# Shaping a nanobody against diazepam-binding inhibitor-like 5

Target, diazepam-binding inhibitor-like 5: MTLQVEFEQVAADVKKVKTRPVDQELLELYGLYKQATVGDNNTDKPGMLDMKGSAKWEAWNSRKGMSKDDAMTAYIALAKEVINKYGM

Starting nanobody: EVQLVESGGRLVRTGGSLRLSCAASGSTSLINMMGWFRQAPGKEREVVALIRTGSGETWHADFVKGRFTISRDNAKNTVYLQMNSLKPEDTAVYYCAALLLFRMSLYWGQGTQVTVSS

The predicted pose of the binder on its target:
């Protein structure tokens, strides 16, 4: 199983967990996913009234400089941990 | 987890001034933004002013521009709302709020009552 295929598999699986993960876990998964698929965050900060958008932006921006492959590897590890914690 | 404690709400006359304070405690290093909201009887809670803790960028609602100023104490995890030229329509419970890094919803204080008499 290639890195890309395993990444795609765990991304699909983590959506199937029995209990919604806490915000921190969801934001960390989101940030790593964006770093793995897009790369560095080069977008402007959302407006001050967009609280959810700000949280997502910060989660992605905090990964700047991480290679796409390193982000995939980190995502796979976190997604597996989340799946194990919440069950499928 | 963060606790927010507001203070400074009281009765003041129209045209008067008042300074509200909000002290944050707990995981304060995670606070990304703080602000003030207000809720008058029978109305929805509305945003008054916001400040980003990192950059110091501020935002103020149009209905308070020129009259209210949000600021932050650089040595403490405390934000202030300086309210000048107060009007009876500013009568409300004022709530401090904080947005934490890794959270998508606001933490709220208990509120402080501001009453502006004619």
């Amino acid at each position: 199983m290639t890195l890309q295929v395993e990444f795609e598999q765990v991304a699909a699986d983590v959506k199937k967990v029995k209990t919604r993960p806490v915000d921190q876990e969801l934001l960390e998964l989101y940030g790593l996913y964006k770093q793995a698929t897009v790369g560095d965050n080069n977008t402007d900060k959302p407006g001050m009234l967009d609280m959810k958008g700000s949280a997502k932006w910060e989660a992605w921006n905090s990964r700047k400089g991480m290679s796409k492959d390193d982000a995939m590897t980190a995502y796979i590890a976190l997604a597996k941990e989340v799946i194990n914690k919440y069950g499928m | 987890e963060v606790q927010l404690v507001e203070s400074g709400g009281r009765l003041v006359r129209t045209g008067g001034s008042l300074r509200l304070s909000c002290a944050a405690s707990g995981s304060t290093s995670l606070i990304n933004m703080m602000g003030w909201f207000r809720q008058a009887p029978g109305k929805e809670r509305e945003v008054v002013a916001l400040i980003r803790t990192g950059s110091g960028e501020t935002w103020h609602a149009d209905f308070v521009k020129g009259r209210f100023t949000i600021s932050r104490d650089n040595a403490k995890n405390t934000v202030y709302l300086q309210m000048n030229s107060l009007k009876p329509e500013d009568t409300a419970v004022y709530y401090c709020a904080a947005l934490l890094l890794f959270r998508m919803s606001l933490y709220w204080g208990q509120g402080t009552q501001v009453t502006v008499s004619s």

The target site combines a loop carrying Pro46, Met48 and Leu49 with helices bearing hydrophobic Leu27 and Met51 and charged Asp23, Lys52 and Glu58. The binder's CDR1 and CDR2 loops gather around target Met48, while its CDR3 meets the helices. Numbering is sequential along each chain.

All structures and outcomes here are computed, and none is confirmed by experiment.

## Arginine in place of Leu99, tyrosine in place of Phe102

Problem: Would this mutant bind more weakly than the starting design, or more strongly?

Solution: Much more strongly, by prediction, and it becomes the running best. Binder Arg99 keeps leucine's contact with target Met51 and adds a salt bridge to Glu58, plausibly because arginine pairs a hydrocarbon stem with a positive tip. Binder residue 102 moves from target Gln24 to Glu58 and Ser62. Its backbone and binder Asn32 both hydrogen-bond to Glu58, while binder Met104 loses its backbone bond to target Asp23. Neither mutation can be credited alone.

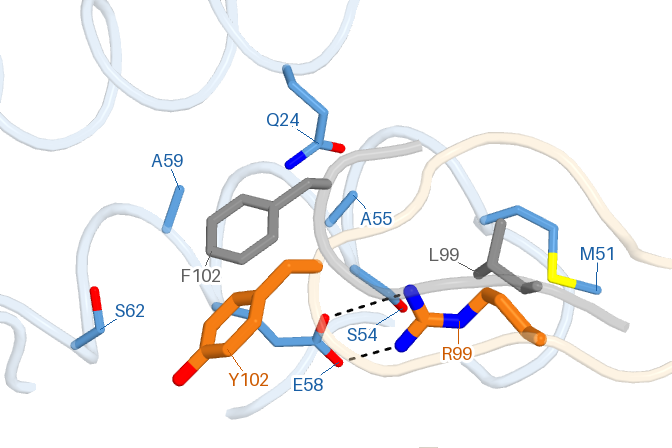
Arginine and tyrosine (orange) replace Leu99 and Phe102 (gray) near target Gln24, Met51 and Glu58 (blue). Dashes in these pictures mark polar contacts in a single prediction; the description keeps to bonds found in a majority of the models.

## Isoleucine in place of Met33, valine in place of Ile51, arginine in place of Met104

Problem: Do these mutations strengthen the binder's hold?

Solution: No, predicted binding gets much weaker. Binder Arg104 forms a salt bridge with target Asp23, but loses Leu27 and approaches Arg20, which may repel it. Binder Ile33 loses target Met51, while binder residue 51 still only grazes Met48.

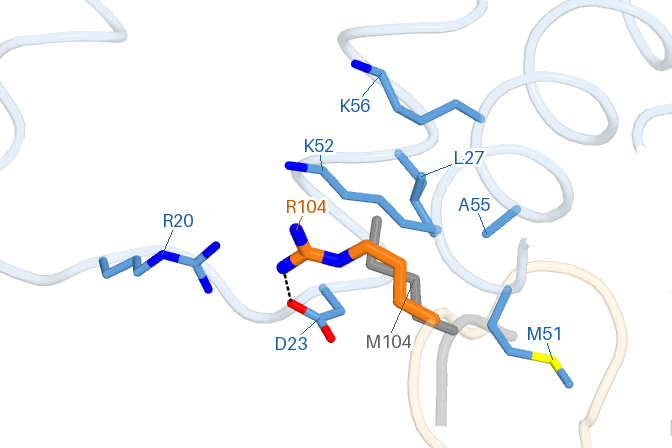
Arginine replaces Met104 near target Arg20, Asp23 and Leu27.

## Lysine in place of Arg52, arginine in place of Glu57, proline in place of Tyr102

Problem: Is binding compromised here?

Solution: Yes, severely, in the prediction. The original residues touch target Pro46, Met48, Glu58 and Ser62, but the mutant cannot be placed reliably. Proline might disturb the backbone hydrogen bond to Glu58.

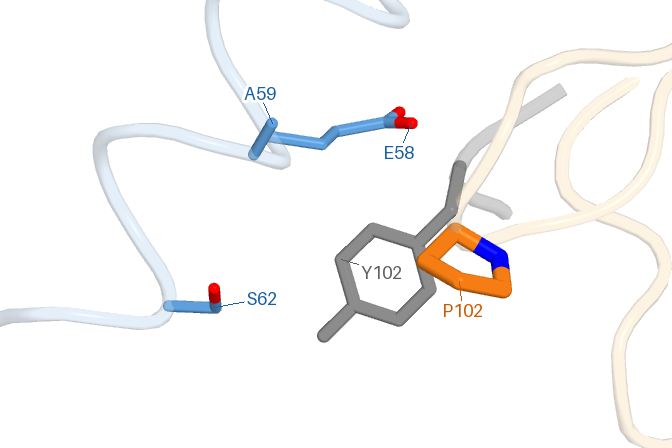
Proline replaces Tyr102, overlaid on the earlier pose beside target Glu58 and Ser62.

## Tyrosine in place of Glu57, serine in place of Thr58, glycine in place of Arg99

Problem: Help me check: is this a better binder than the running best?

Solution: No, it is predicted to be far poorer. Its placement is uncertain, but glycine has no side chain to reproduce binder Arg99's contacts with target Met51 and Glu58. The mutations beside target Met48 may also contribute.

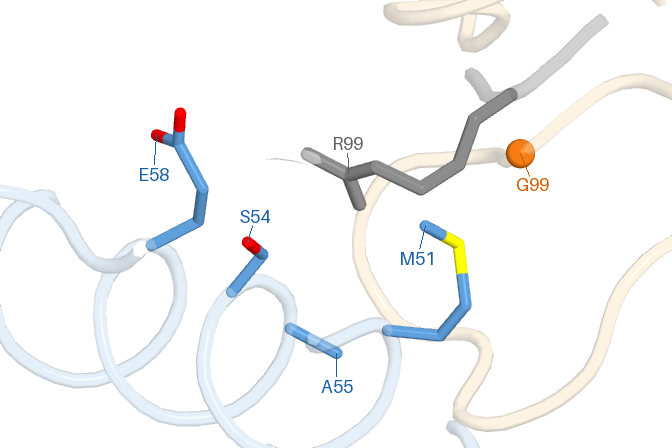
Glycine replaces Arg99 near target Met51 and Glu58.

## Isoleucine in place of Thr28, leucine in place of Tyr102, aspartate in place of Met104

Problem: What binding outcome should we expect?

Solution: We expect greatly diminished binding. Binder Asp104 loses target Leu27 and sets a negative charge beside Asp23, suggesting repulsion. Binder Leu102 keeps the backbone bond to target Glu58 and trades Ser62 for Ala59. Binder residue 28 makes no lasting contact either way.

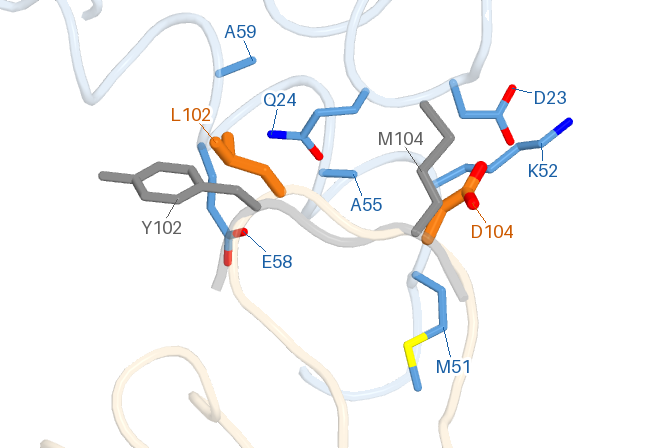
Leucine and aspartate replace Tyr102 and Met104 near target Glu58 and Asp23.

## Glutamate in place of Met104, glycine in place of Ser105

Problem: Is this mutant weaker than the running best, or stronger?

Solution: Far weaker, by prediction. No trustworthy arrangement emerges, though an acid seems ill suited where methionine meets target Asp23, Leu27 and Lys52. Binder Ser105 has no consistent contact to lose, but glycine could loosen the loop.

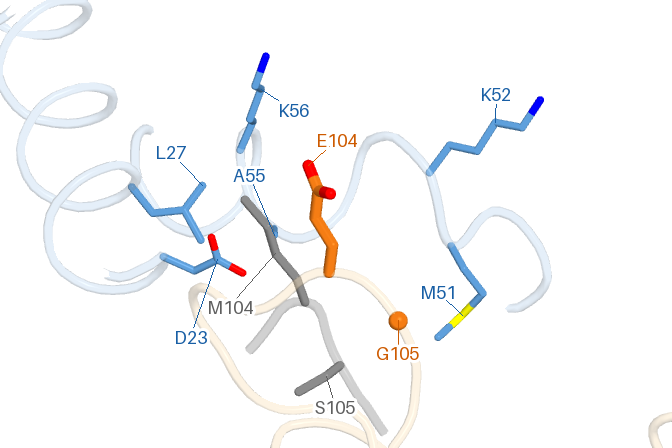
Glutamate and glycine replace Met104 and Ser105 near target Asp23, Leu27 and Lys52.

## Valine in place of Arg52, phenylalanine in place of Trp59

Problem: Does this pair tighten the grip?

Solution: No, computed binding weakens. Binder Val52 still touches target Met48 but loses arginine's hydrogen bond to the Pro46 backbone, a plausible cost. Binder Phe59 keeps tryptophan's contacts with target Met48 and Leu49, though with a smaller ring.

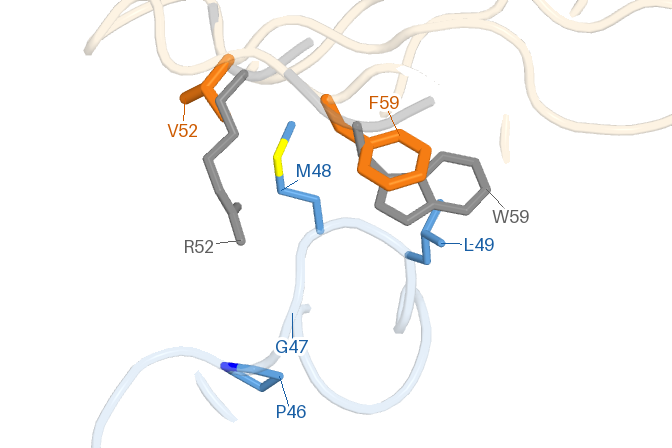
Valine and phenylalanine replace Arg52 and Trp59 near target Pro46, Met48 and Leu49.

## Valine in place of Arg52, leucine in place of Glu57, serine in place of Tyr102

Problem: Tell me, does binding suffer?

Solution: Yes, predicted binding suffers badly, and the new contacts are uncertain. Valine cannot supply arginine's bond to target Pro46, and serine offers target Glu58 and Ser62 less surface than tyrosine. Leucine's effect beside target Met48 is unknown.

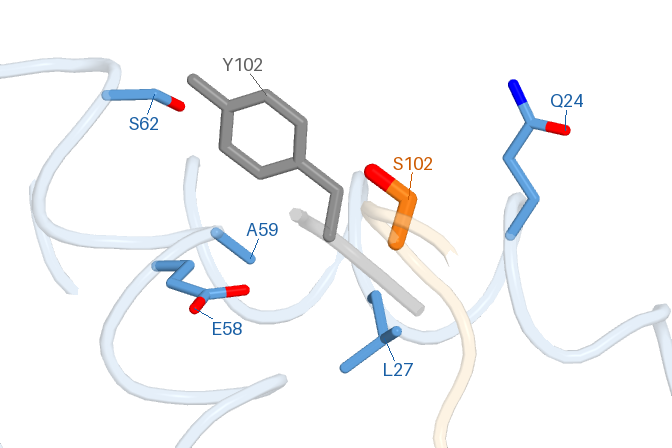
Serine replaces Tyr102 near target Glu58 and Ser62.

## Serine in place of Arg52, aspartate in place of Met104

Problem: Would you judge this a better binder than the running best?

Solution: No, it is modelled as much poorer. Binder Ser52 loses the bond to target Pro46 and only brushes Met48, which also loses contact with binder Trp59. Binder Asp104 again gives up target Leu27 and sits near like-charged Asp23. Either mutation could be responsible.

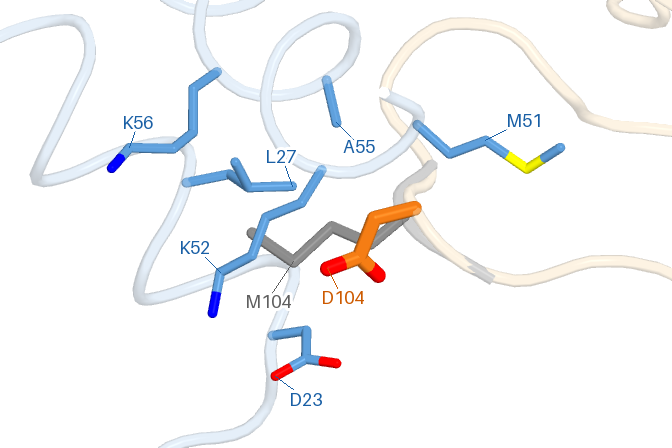
Aspartate replaces Met104 near target Asp23 and Leu27.

## Leucine in place of Tyr102, aspartate in place of Met104

Problem: What do we expect from these two alone?

Solution: Predicted binding drops sharply, so the earlier mutation of binder Thr28 is not needed for such a loss. Binder Leu102 touches target Glu58 and Ala59, while binder Asp104 faces Asp23 and loses Leu27. Elsewhere, binder Leu50 leaves target Leu49, and binder Arg52 nears the target's positive Lys45.

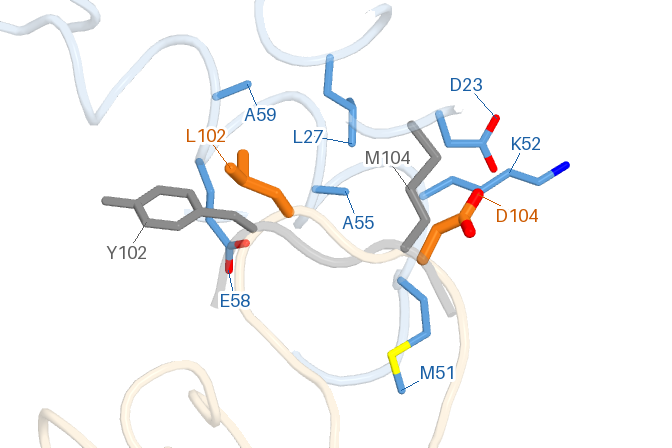
Leucine and aspartate replace Tyr102 and Met104 near target Ala59 and Asp23.

## Proline in place of Arg99, isoleucine in place of Leu101, leucine in place of Met104

Problem: Would this CDR3 bind more weakly or more strongly?

Solution: Much more weakly, by prediction, with no dependable placement. Proline removes the charge that pairs with target Glu58, which binder Leu101 also touches, and may distort the loop. Whether leucine alone could substitute for binder Met104 remains open.

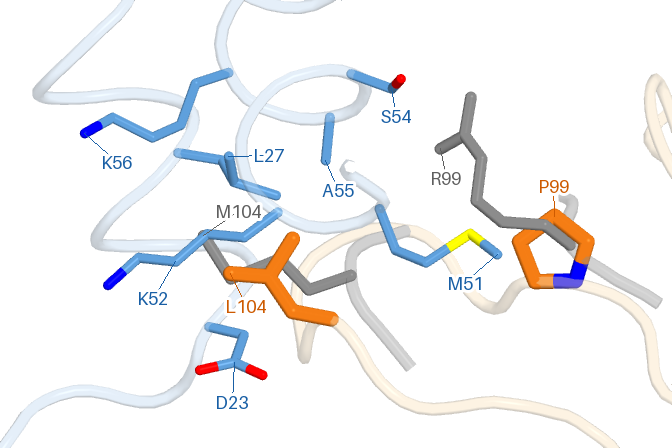
Proline and leucine replace Arg99 and Met104, overlaid on the earlier pose near target Met51 and Leu27.

## Leucine in place of Met33, phenylalanine in place of Tyr102, aspartate in place of Ser105

Problem: Do these mutations strengthen the hold?

Solution: Yes, predicted binding strengthens, and this becomes the running best. Binder Leu33 keeps target Met48 and Met51. Binder Phe102 retains tyrosine's contacts with target Glu58 and Ser62 and adds Ala59, suggesting that the hydroxyl is dispensable. Binder Asp105, like serine, finds no regular partner. The three contributions cannot be separated.

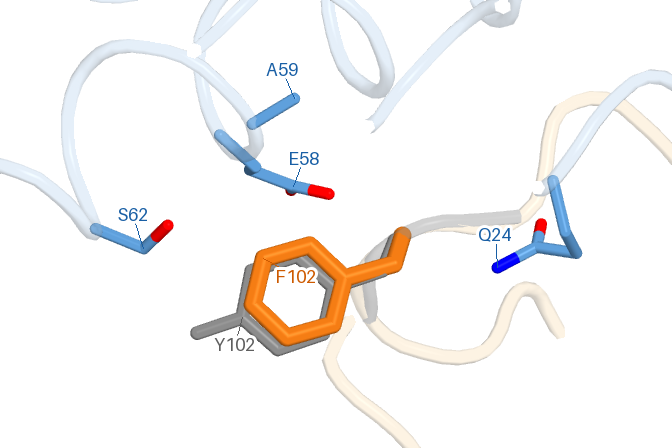
Phenylalanine replaces Tyr102 near target Glu58, Ala59 and Ser62.

## Isoleucine in place of Leu33, aspartate in place of Leu50, tyrosine in place of Trp59

Problem: Does this set compromise binding?

Solution: Yes, predicted binding is heavily compromised. All three original residues lie against target Met48, with Leu49 or Met51 alongside. The mutant's contacts are unresolved, but burying aspartate against this hydrophobic patch is probably costly.

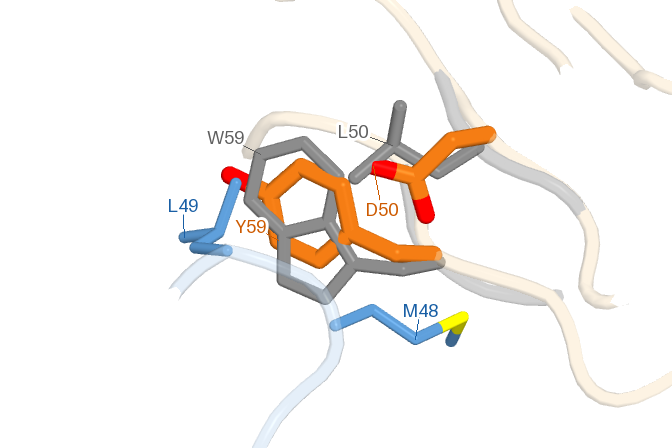
Aspartate and tyrosine replace Leu50 and Trp59, overlaid on the earlier pose beside target Met48 and Leu49.

## Methionine in place of Leu50, asparagine in place of Phe102

Problem: Check this with me: does it outdo the running best?

Solution: No, it is a poorer binder by prediction. Binder Met50 keeps target Met48 but loses Leu49. Binder Asn102 preserves the backbone bond to target Glu58 but loses the ring's contacts with Glu58, Ala59 and Ser62. Reduced packing is a likely cause.

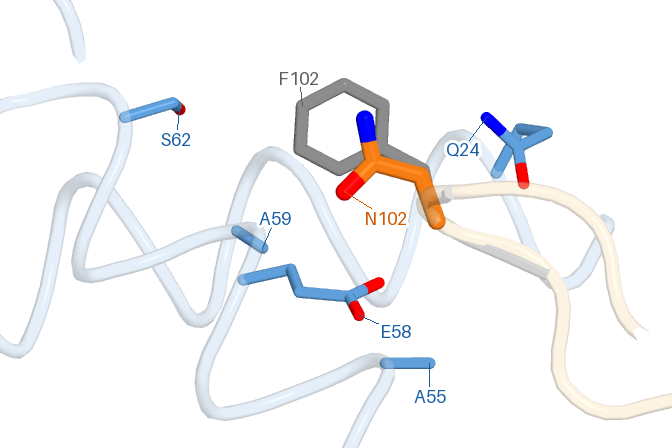
Asparagine replaces Phe102 near target Glu58, Ala59 and Ser62.

## Isoleucine in place of Leu33, tyrosine in place of Thr58, asparagine in place of Leu101

Problem: What is the expected outcome?

Solution: Binding is expected to diminish. Binder Ile33 again misses target Met51, perhaps because it branches closer to the backbone. Binder Tyr58 only skims target Met48 and binder Asn101 touches target Glu58, as their predecessors do.

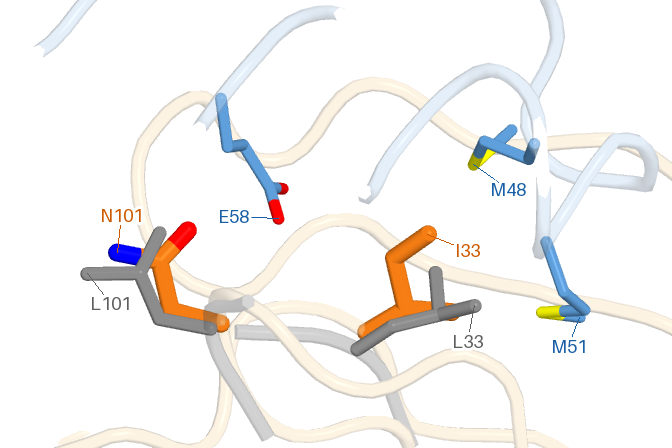
Isoleucine and asparagine replace Leu33 and Leu101 near target Met48, Met51 and Glu58.

## Isoleucine in place of Arg52, leucine in place of Phe102

Problem: Is this mutant weaker than the running best, or stronger?

Solution: Weaker, by prediction. Binder Ile52 keeps target Met48 and removes the like charge near Lys45, but forfeits the Pro46 hydrogen bond. Binder Leu102 holds target Glu58 and Ala59 but loses Ser62. Either loss may matter.

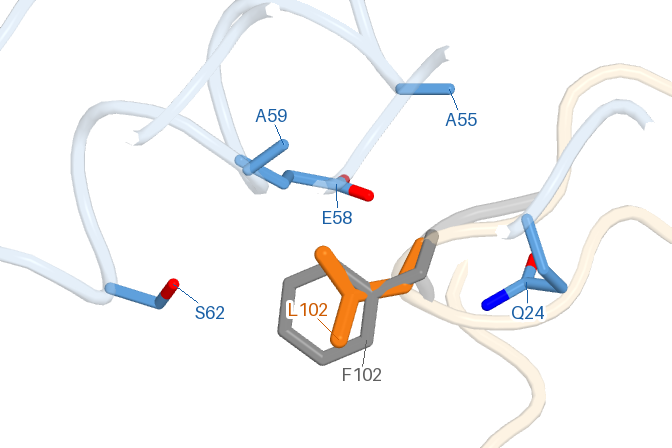
Leucine replaces Phe102 near target Glu58, Ala59 and Ser62.

## What the target wants

The overall best design: EVQLVESGGRLVRTGGSLRLSCAASGSTSLINLMGWFRQAPGKEREVVALIRTGSGETWHADFVKGRFTISRDNAKNTVYLQMNSLKPEDTAVYYCAARLLFRMDLYWGQGTQVTVSS

It carries leucine in place of Met33, arginine in place of Leu99 and aspartate in place of Ser105, with Phe102 restored. Its interface is confidently modelled, and its predicted binding is far better than the starting design's.

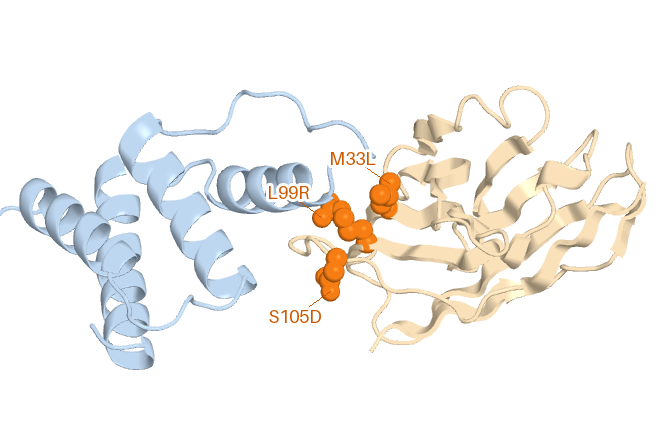
The final complex shows the target in pale blue, the binder in pale orange and the changed side chains as orange spheres.

The predictions favor a hydrophobic cover for target Met48, Leu49 and Met51, supplied by binder Leu33, Val47, Leu50, Trp59 and Leu106, with Arg52 hydrogen-bonding to the target's Pro46 backbone. Around target Glu58, they favor a salt bridge from binder Arg99, a hydrogen bond from Asn32 and an aromatic ring at 102. At binder position 104, they favor neutral, flexible methionine against target Leu27 and Lys52.

Because the mutations come in groups, each preference is an inference. With that caution, the predictions favor avoiding either charge at binder position 104, aspartate at 50, isoleucine at 33, a nonaromatic residue at 102, and the loss of arginine at 52 or 99.